# Side-chain changes in a minibinder against a response regulator receiver

The target is a response regulator receiver from Nitrococcus mobilis, and the binder is an 85-residue miniprotein.

Target sequence: MAAAMILLIMRKPGNIRVMQHALDHLGHSSKGISTEAELQAALAEPISPRLGVVDVTDFSTDVWSMCTRLQNHNIPFIVLSAPQTLNLDNHSLAYGATSVLRKPIAKSALLQLIHGLAA

Starting binder: SPSNPLVAIKFLLRSNGGEKIIVITGPKLPPEKLIEMFEIVIKFLKNQIKKAEKEDPEDAKFYKKQLKKVIKQMKEFIKKEKEKQ

The two are predicted to dock like this:
Amino acid sequence: MAAAMILLIMRKPGNIRVMQHALDHLGHSSKGISTEAELQAALAEPISPRLGVVDVTDFSTDVWSMCTRLQNHNIPFIVLSAPQTLNLDNHSLAYGATSVLRKPIAKSALLQLIHGLAA
Amino acid sequence: SPSNPLVAIKFLLRSNGGEKIIVITGPKLPPEKLIEMFEIVIKFLKNQIKKAEKEDPEDAKFYKKQLKKVIKQMKEFIKKEKEKQ
């Protein structure tokens, strides 16, 4: 099975490292992306990413333009955000101070979803 | 600024850090691929329900609600695709 390339669009380097380690154990390659310049460089590479994982934590409005780049490259992506800070029902993303409940996402559930979407 | 991300599939994942919205983009993918992604999400939610049924009935109830929402979204998508034909 060919490894799927997954873009990890996240501001926190620790979260990138944890996710890359977990995805590597599942046989997926990944690239950590914290800026639009890094995203543009990754999208210029010959291997087309199969999935983007976007954690909006600590991004400003620049995360929205990064999502638009993924859309324009026909790359499906998932967005991780607290529900009260993300208004998708009005076809908009609200990027303000993120109120994160004090329970981390269960690592195995998120990884199972990513594994299924990337295959 | 962009008006929205294009939403194909929306549901909530429960975690110790709270609930997260999962959004998968839609309009630039073929309809067959989007239906496949709906089916992957439905299978995932069914697995979460199965894992939770004995040990965390509230979590199982939460994911049953999400499963109903995703099935409704898939039905609406299929209906809209048939109206284009």
């Amino acid at each position: 099975m060919a490894a799927a390339m997954i873009l990890l669009i996240m501001r926190k380097p620790g979260n990138i490292r944890v996710m890359q380690h977990a995805l590597d154990h599942l046989g997926h390659s990944s690239k950590g992306i914290s800026t639009e310049a890094e995203l543009q460089a990754a999208l210029a590479e010959p291997i087309s990413p199969r999935l983007g994982v976007v954690d909006v934590t600590d991004f400003s409005t620049d995360v929205w333009s990064m999502c638009t780049r993924l859309q324009n490259h026909n790359i499906p992506f998932i967005v991780l955000s607290a529900p009260q800070t993300l208004n998708l029902d009005n076809h908009s993303l609200a990027y303000g101070a993120t109120s994160v409940l004090r329970k981390p996402i269960a690592k195995s559930a998120l990884l199972q979803l990513i594994h299924g979407l990337a295959a | 600024s962009p008006s929205n991300p294009l939403v194909a599939i929306k549901f909530l994942l429960r975690s110790n850090g709270g609930e997260k919205i999962i959004v998968i983009t839609g309009p630039k993918l073929p309809p067959e691929k989007l239906i496949e992604m709906f089916e992957i999400v439905i299978k995932f939610l069914k697995n979460q329900i199965k894992k939770a049924e004995k040990e965390d009935p509230e979590d199982a109830k939460f994911y049953k609600k999400q499963l109903k929402k995703v099935i409704k979204q898939m039905k609406e998508f299929i209906k809209k695709e048939k109206e284009k034909q």

All structures and effects on binding described here are computed predictions, not laboratory measurements.

The site spans a target strand, F77 to S81, nearby loops, and a helix bearing A109, L110, Q112, L113, G116 and L117. At the start, the binder's second strand lies along the target strand, while its L13, I40 and F44 rest on the helix. Each variant is built from and compared with the template, the best design so far.

## Variant 1: N4R, F11E, S15R

On a quick pass, N4R, F11E and S15R seem to hurt predicted binding. In the template, binder loop residue N4 grazes target H91 and S92, while first-strand F11 and S15 graze target L113 and I105, respectively. The variant has no reliable pose. A charge beside the target leucine may be costly, but the changes cannot be separated.

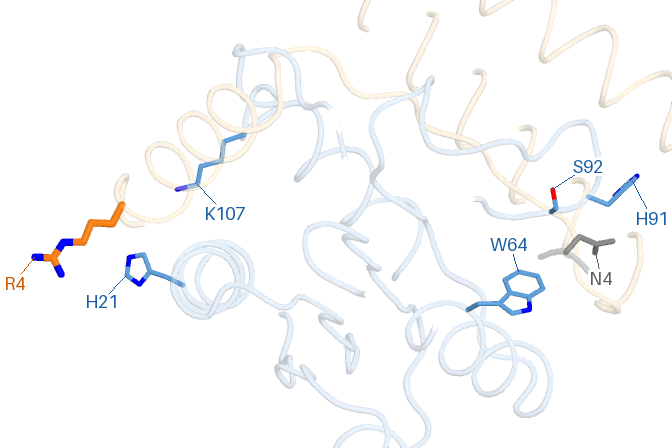
N4R laid onto the template's pose near target W64, H91 and S92, with the old side chain gray, the new one orange and target residues blue. Only one of the repeated predictions is pictured each time, with dashes for its possible hydrogen bonds; a bond that most other predictions lack is treated as absent in the text.

## Variant 2: P2L, N4G, K28N

This triple loop mutant is predicted to bind about as well as the template, which stays. Binder position 2 remains out of contact, and G4 brushes target W64. Binder K28 packs against target Q71 and hydrogen-bonds to N72; N28 instead makes both kinds of contact with target N74. The pose shifts, and the trade appears even.

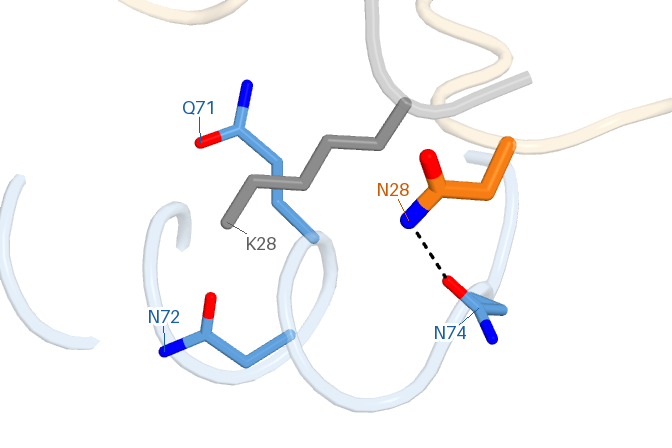
K28N with target Q71, N72 and N74.

## Variant 3: N4Y

N4Y, at the binding region's edge, has a neutral influence on predicted binding and is not kept. The light contact with target H91 and S92 disappears, and the ring finds no steady partner, suggesting that this loop position contributes little.

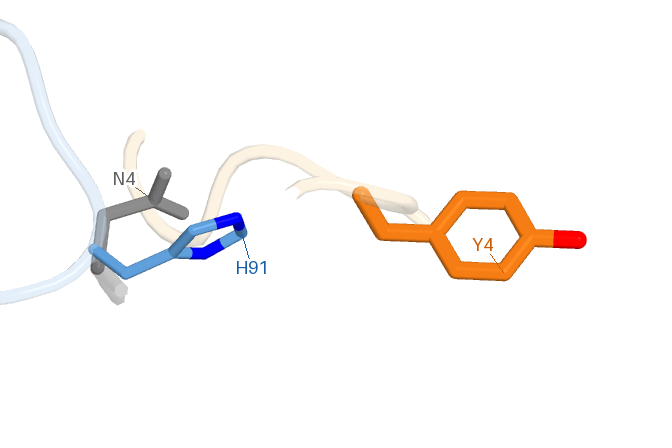
N4Y near target H91, with the old binder laid onto the new pose.

## Variant 4: F11Y

Against the target, the F11Y variant is predicted to perform worse than the template. Binder F11 lightly touches target L113, and with tyrosine the complex cannot be placed confidently. Only a hydroxyl is added, so the position probably prefers a nonpolar group, consistent with the variant containing F11E.

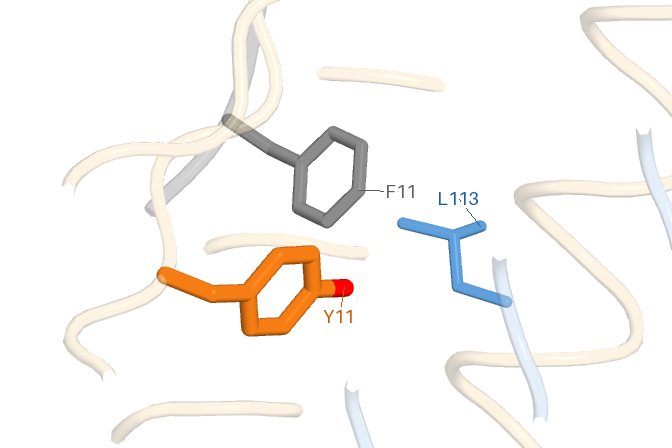
F11Y laid onto the template's pose beside target L113.

## Variant 5: P5Y, I22P

Predicted affinity decreases following P5Y and I22P. Binder P5 only skims target Q71 and S92, whereas second-strand I22 packs against target I78 and L113. No dependable pose emerges. Proline lacks a backbone NH and fits strands poorly, making I22P the likelier cause, though it is not tested alone.

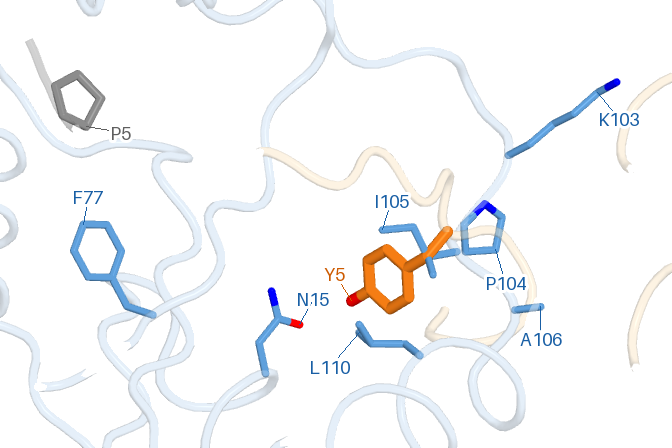
P5Y laid onto the template's pose, with target residues including F77, K103 and I105.

## Variant 6: P5S

P5S is expected to be neutral for binding, and the template stands. Binder S5 still grazes target Q71. The pose shifts and the salt bridge from binder K10 to target D89 is lost, which suggests that this pair is dispensable.

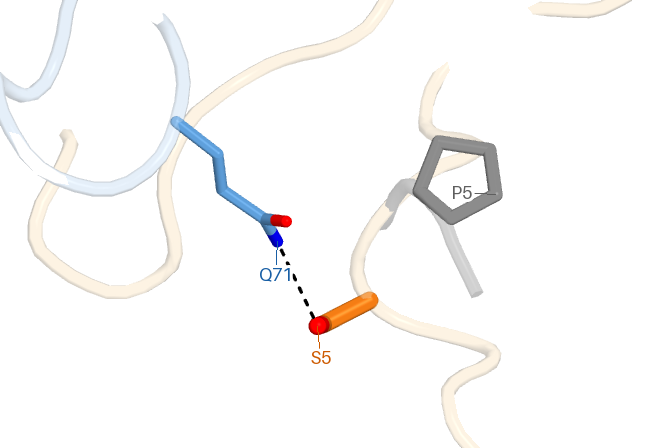
P5S near target Q71, with the old binder laid onto the new pose.

## Variant 7: N4Q, L6T, M37F

At first look, N4Q, L6T and M37F seem binding-neutral in the prediction and are not kept. Binder Q4 gains packing against target W64, while the smaller T6 loosens contact with target Q71. In the binder's first helix, F37 keeps methionine's contact with target P76 and also reaches L117. Gains and losses may cancel.

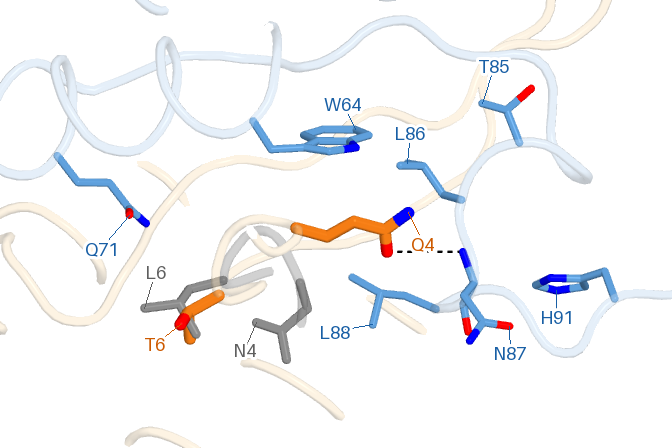
N4Q and L6T with target residues including W64, Q71 and H91.

## Variant 8: N16Q, K20W, F44I

This mutant is expected to bind less avidly than the template. Binder Q16 stays peripheral, near target R102. Binder K20 packs against target I105, but bulky W20 only brushes target L80 and S81. On the binder's first helix, I44 keeps target Q112 and L113 but loses A109, and Q48 loses its hydrogen bond to target Q112. Poorer fit at either strand or helix could be responsible.

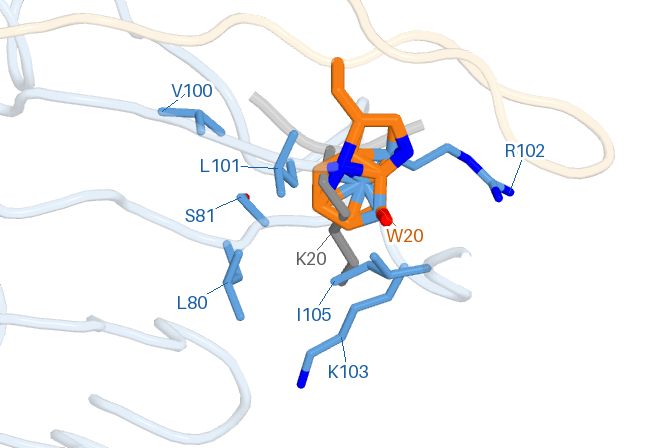
K20W with target residues including L80, S81 and I105.

## Variant 9: K10E, I24P, F44M

Together, K10E, I24P and F44M strongly disfavor predicted binding. No trustworthy pose remains, and each change has a plausible cost. E10 puts an acid where lysine paired with target D89. P24 replaces a strand residue packed against target I78 and L117. M44 removes the ring lying on the target helix.

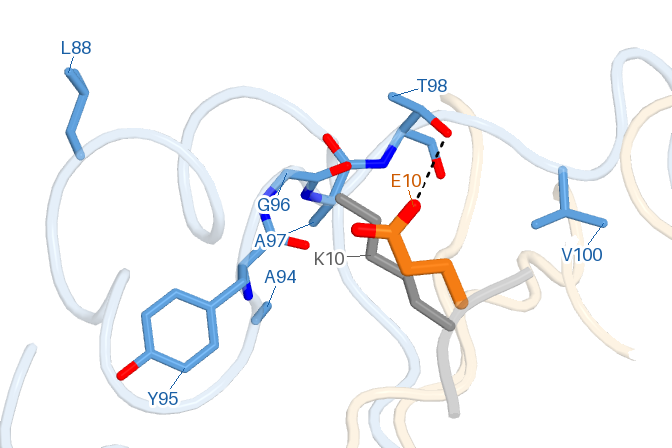
K10E with target residues including L88, Y95 and V100.

## Variant 10: T25R, F44L

The T25R, F44L variant performs worse than the template in the prediction. Second-strand T25 rests against target F77, but arginine finds no lasting contact. Binder L44 retains target A109 while losing Q112 and L113, and binder Q48 and K51 lose their hydrogen bonds to target Q112. Both smaller aliphatic replacements for F44 thus cover less of the helix, although neither is tested alone.

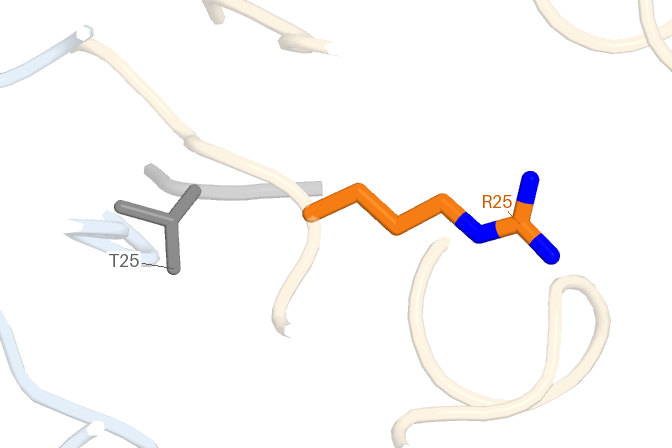
T25R, with the old binder laid onto the new pose and no target residue close enough to draw.

## Variant 11: F11L, L29Q

Computed affinity falls following F11L and L29Q. Binder L11 loses the light touch on target L113, while loop residue Q29 skims target N74 and P76 as leucine did. Binder F44 and K51 also lose contact with target Q112. Position 11 may need phenylalanine's shape as well as its hydrophobicity, but L29Q could contribute.

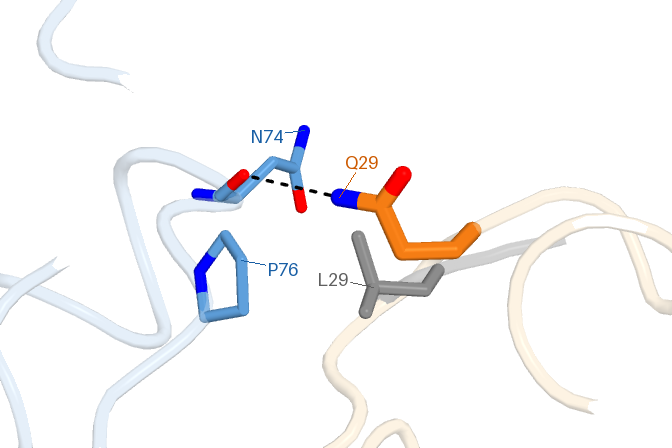
L29Q with target N74 and P76.

## Variant 12: N16G, M37I

N16G with M37I is predicted to benefit binding, and this variant becomes the template. Binder G16 gives up faint contacts with target R102 and I105. Binder I37 only grazes target P76 and L117, where methionine packed against P76. The pose shifts and binder K10 loses its salt bridge. These contacts do not explain the gain; glycine may ease the turn between the binder's strands.

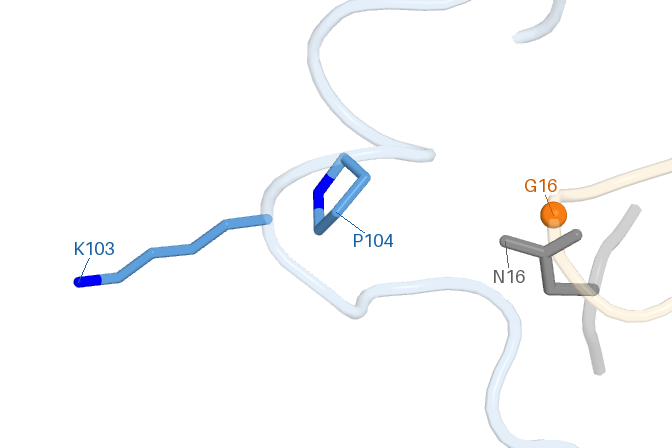
N16G with target K103 and P104.

## Variant 13: P2A, P5R

A quick pass on P2A and P5R suggests weaker predicted binding. Neither new residue contacts the target steadily, and binder position 5 loses its light touch on target Q71. Binder K28 moves its packing from target Q71 to N74. Each proline was replaced earlier without penalty, so the cost may come from arginine or from losing both.

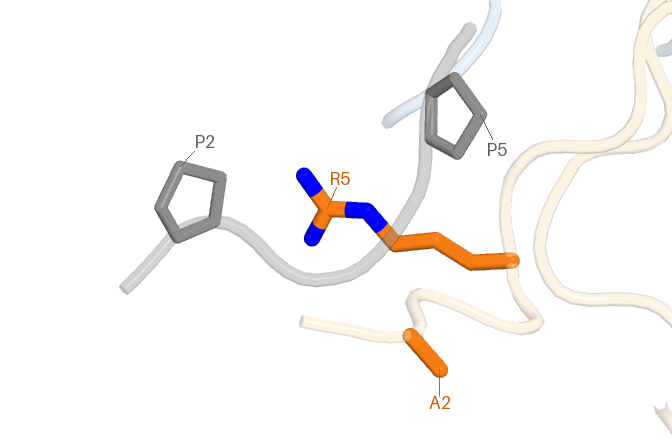
P5R and P2A, with the old binder laid onto the new pose and no target residue within drawing range.

## Variant 14: T25V, K33R

The T25V, K33R mutant is predicted to bind far less avidly than the template. Binder T25 only grazes target F77 in this template; V25 forms a backbone hydrogen bond with it and packs against target F77 and L93. Those gains do not explain the drop. Binder helix position 33, previously free of the target, now hydrogen-bonds to the backbone of target L117 but approaches target R50. Repulsion between the arginines may contribute, as may lost contacts with target Q112.

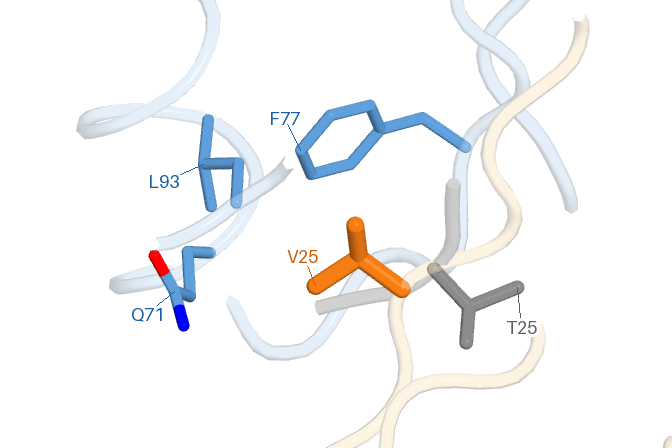
T25V with target Q71, F77 and L93.

## Variant 15: I21H

I21H, in the binder's second strand, disfavors modelled binding. Isoleucine lightly touches target V79, L80 and S81, whereas histidine packs against L80 alone. The contacts offer little explanation, but beta-branched isoleucine may hold the strand's shape better than the more polar histidine.

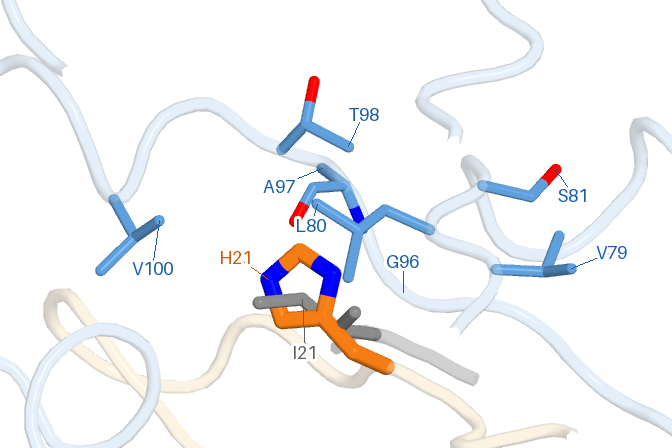
I21H with target residues including V79, L80 and S81.

## Variant 16: S15E, V23E, I40V

The S15E, V23E, I40V variant is predicted to outperform the template and replaces it. Binder S15 has no steady partner, but E15 forms a salt bridge with target K103 and hydrogen-bonds to target S108 and the backbone of A109 and L110. A carboxylate suits the start of a helix, where backbone NH groups are exposed.

In the shifted pose, binder E23 makes a backbone hydrogen bond with target V79, which valine only brushed. Binder V40 preserves the packing against target G116 and L117. E15 offers the clearest rationale, but the gain belongs to all three together.

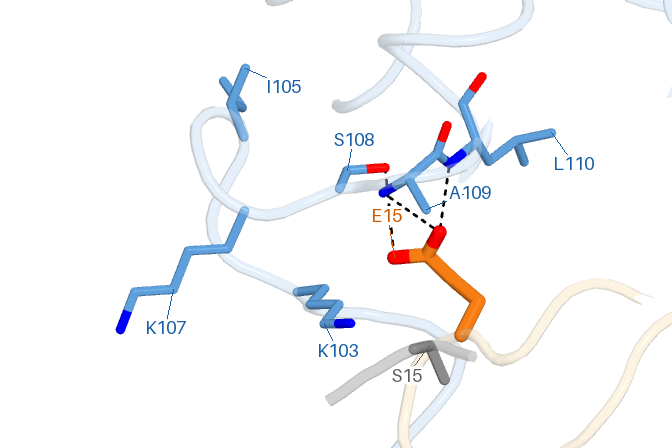
S15E with target residues including K103, S108, A109 and L110.

## Variant 17: T25V

Predicted affinity drops sharply following T25V alone. In this template, binder T25 packs against target F77 and pairs with its backbone; the valine variant has no reliable pose. The side chains are similar in size and branching, so threonine's hydroxyl probably matters, although the target contacts do not show how.

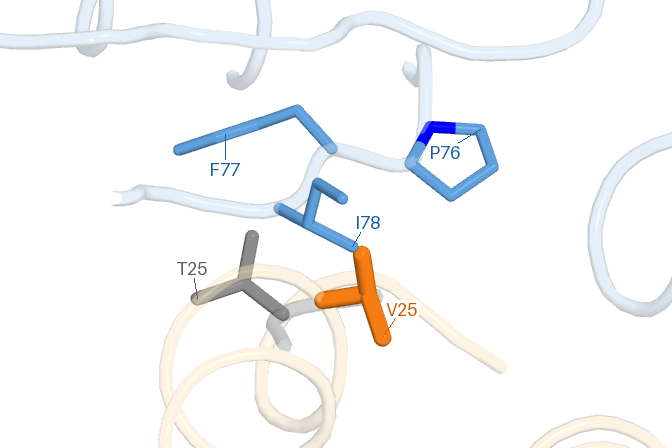
T25V laid onto the template's pose beside target P76, F77 and I78.

## Variant 18: P27E

P27E is expected to benefit binding and is carried into the template. This binder loop position goes from packing against target Q71 to merely skimming it, and binder I24 loses its packing against target I78. The contacts do not account for the gain. Removing proline may let the loop after the second strand relax.

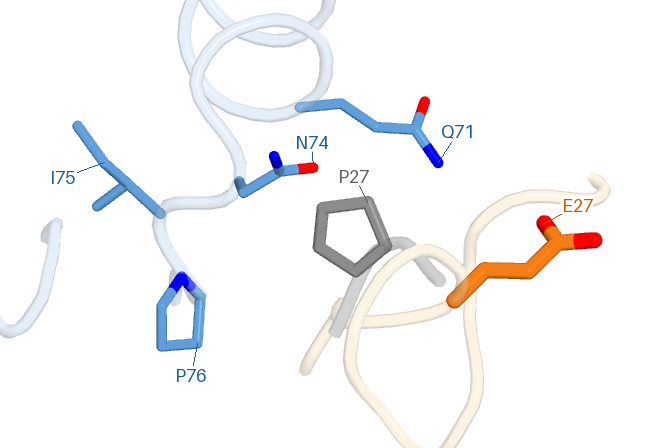
P27E with target Q71, N74, I75 and P76.

## Variant 19: T25V, E81I

On a quick pass, T25V with E81I seems to hurt predicted binding badly, so the template stays. Binder V25 keeps both contacts with target F77, and position 81, in the binder's second helix, has no steady target contact before or after. The pose shifts: binder F11 and L12 engage target I105, while binder E15 loses target S108. Given variant 17, T25V is the likely cause.

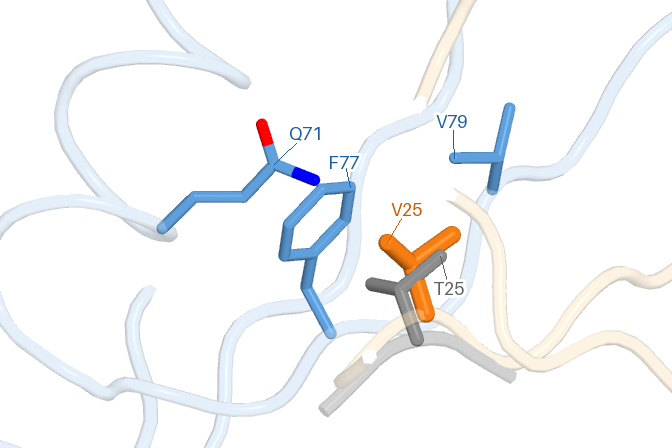
T25V near target Q71, F77 and V79, with the old binder laid onto the new pose.

## The resulting design

The best design is variant 18, carrying S15E, N16G, V23E, P27E, M37I and I40V. It is predicted to bind far better than the start, with a confidently modelled interface.

Final binder: SPSNPLVAIKFLLREGGGEKIIEITGEKLPPEKLIEIFEVVIKFLKNQIKKAEKEDPEDAKFYKKQLKKVIKQMKEFIKKEKEKQ

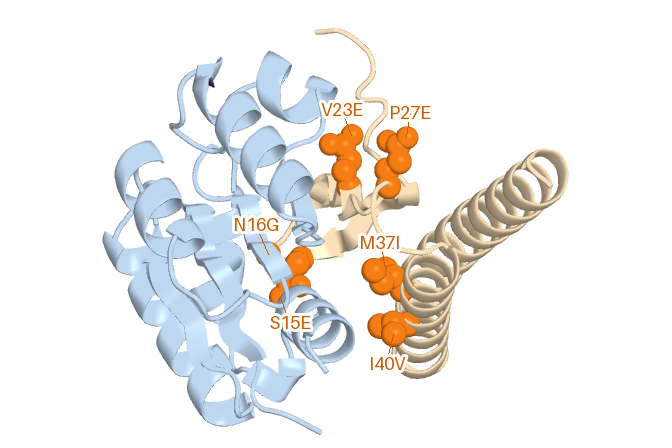
The final complex, with the target pale blue, the binder pale orange and side chains that differ from the start as orange spheres.

## What this target wants from a binder

The predictions favor a binder strand paired with the target's: binder I21, E23 and T25 make backbone hydrogen bonds with target S81, V79 and F77, respectively. Side chains matter here too, with isoleucine preferred to histidine at 21 and threonine strongly preferred to valine at 25.

Along the target helix, they favor nonpolar cover. Binder F11 meets target L113, binder L13 meets target A109 and L110, and binder V40 meets target G116 and L117. The ring of binder F44 spans target A109, Q112 and L113. Near the helix's start, glutamate at binder position 15 suits target S108 and the adjoining backbone. Glutamate is also favored over proline at binder position 27, and G16 and I37 are favored as a pair.

The predictions argue against T25V above all, and against replacing binder F11. With less certainty, because other changes came along, they disfavor proline in the second strand and replacing binder F44. Changes near the binder's N-terminus bring no predicted gain, and the salt bridge to target D89 appears unnecessary.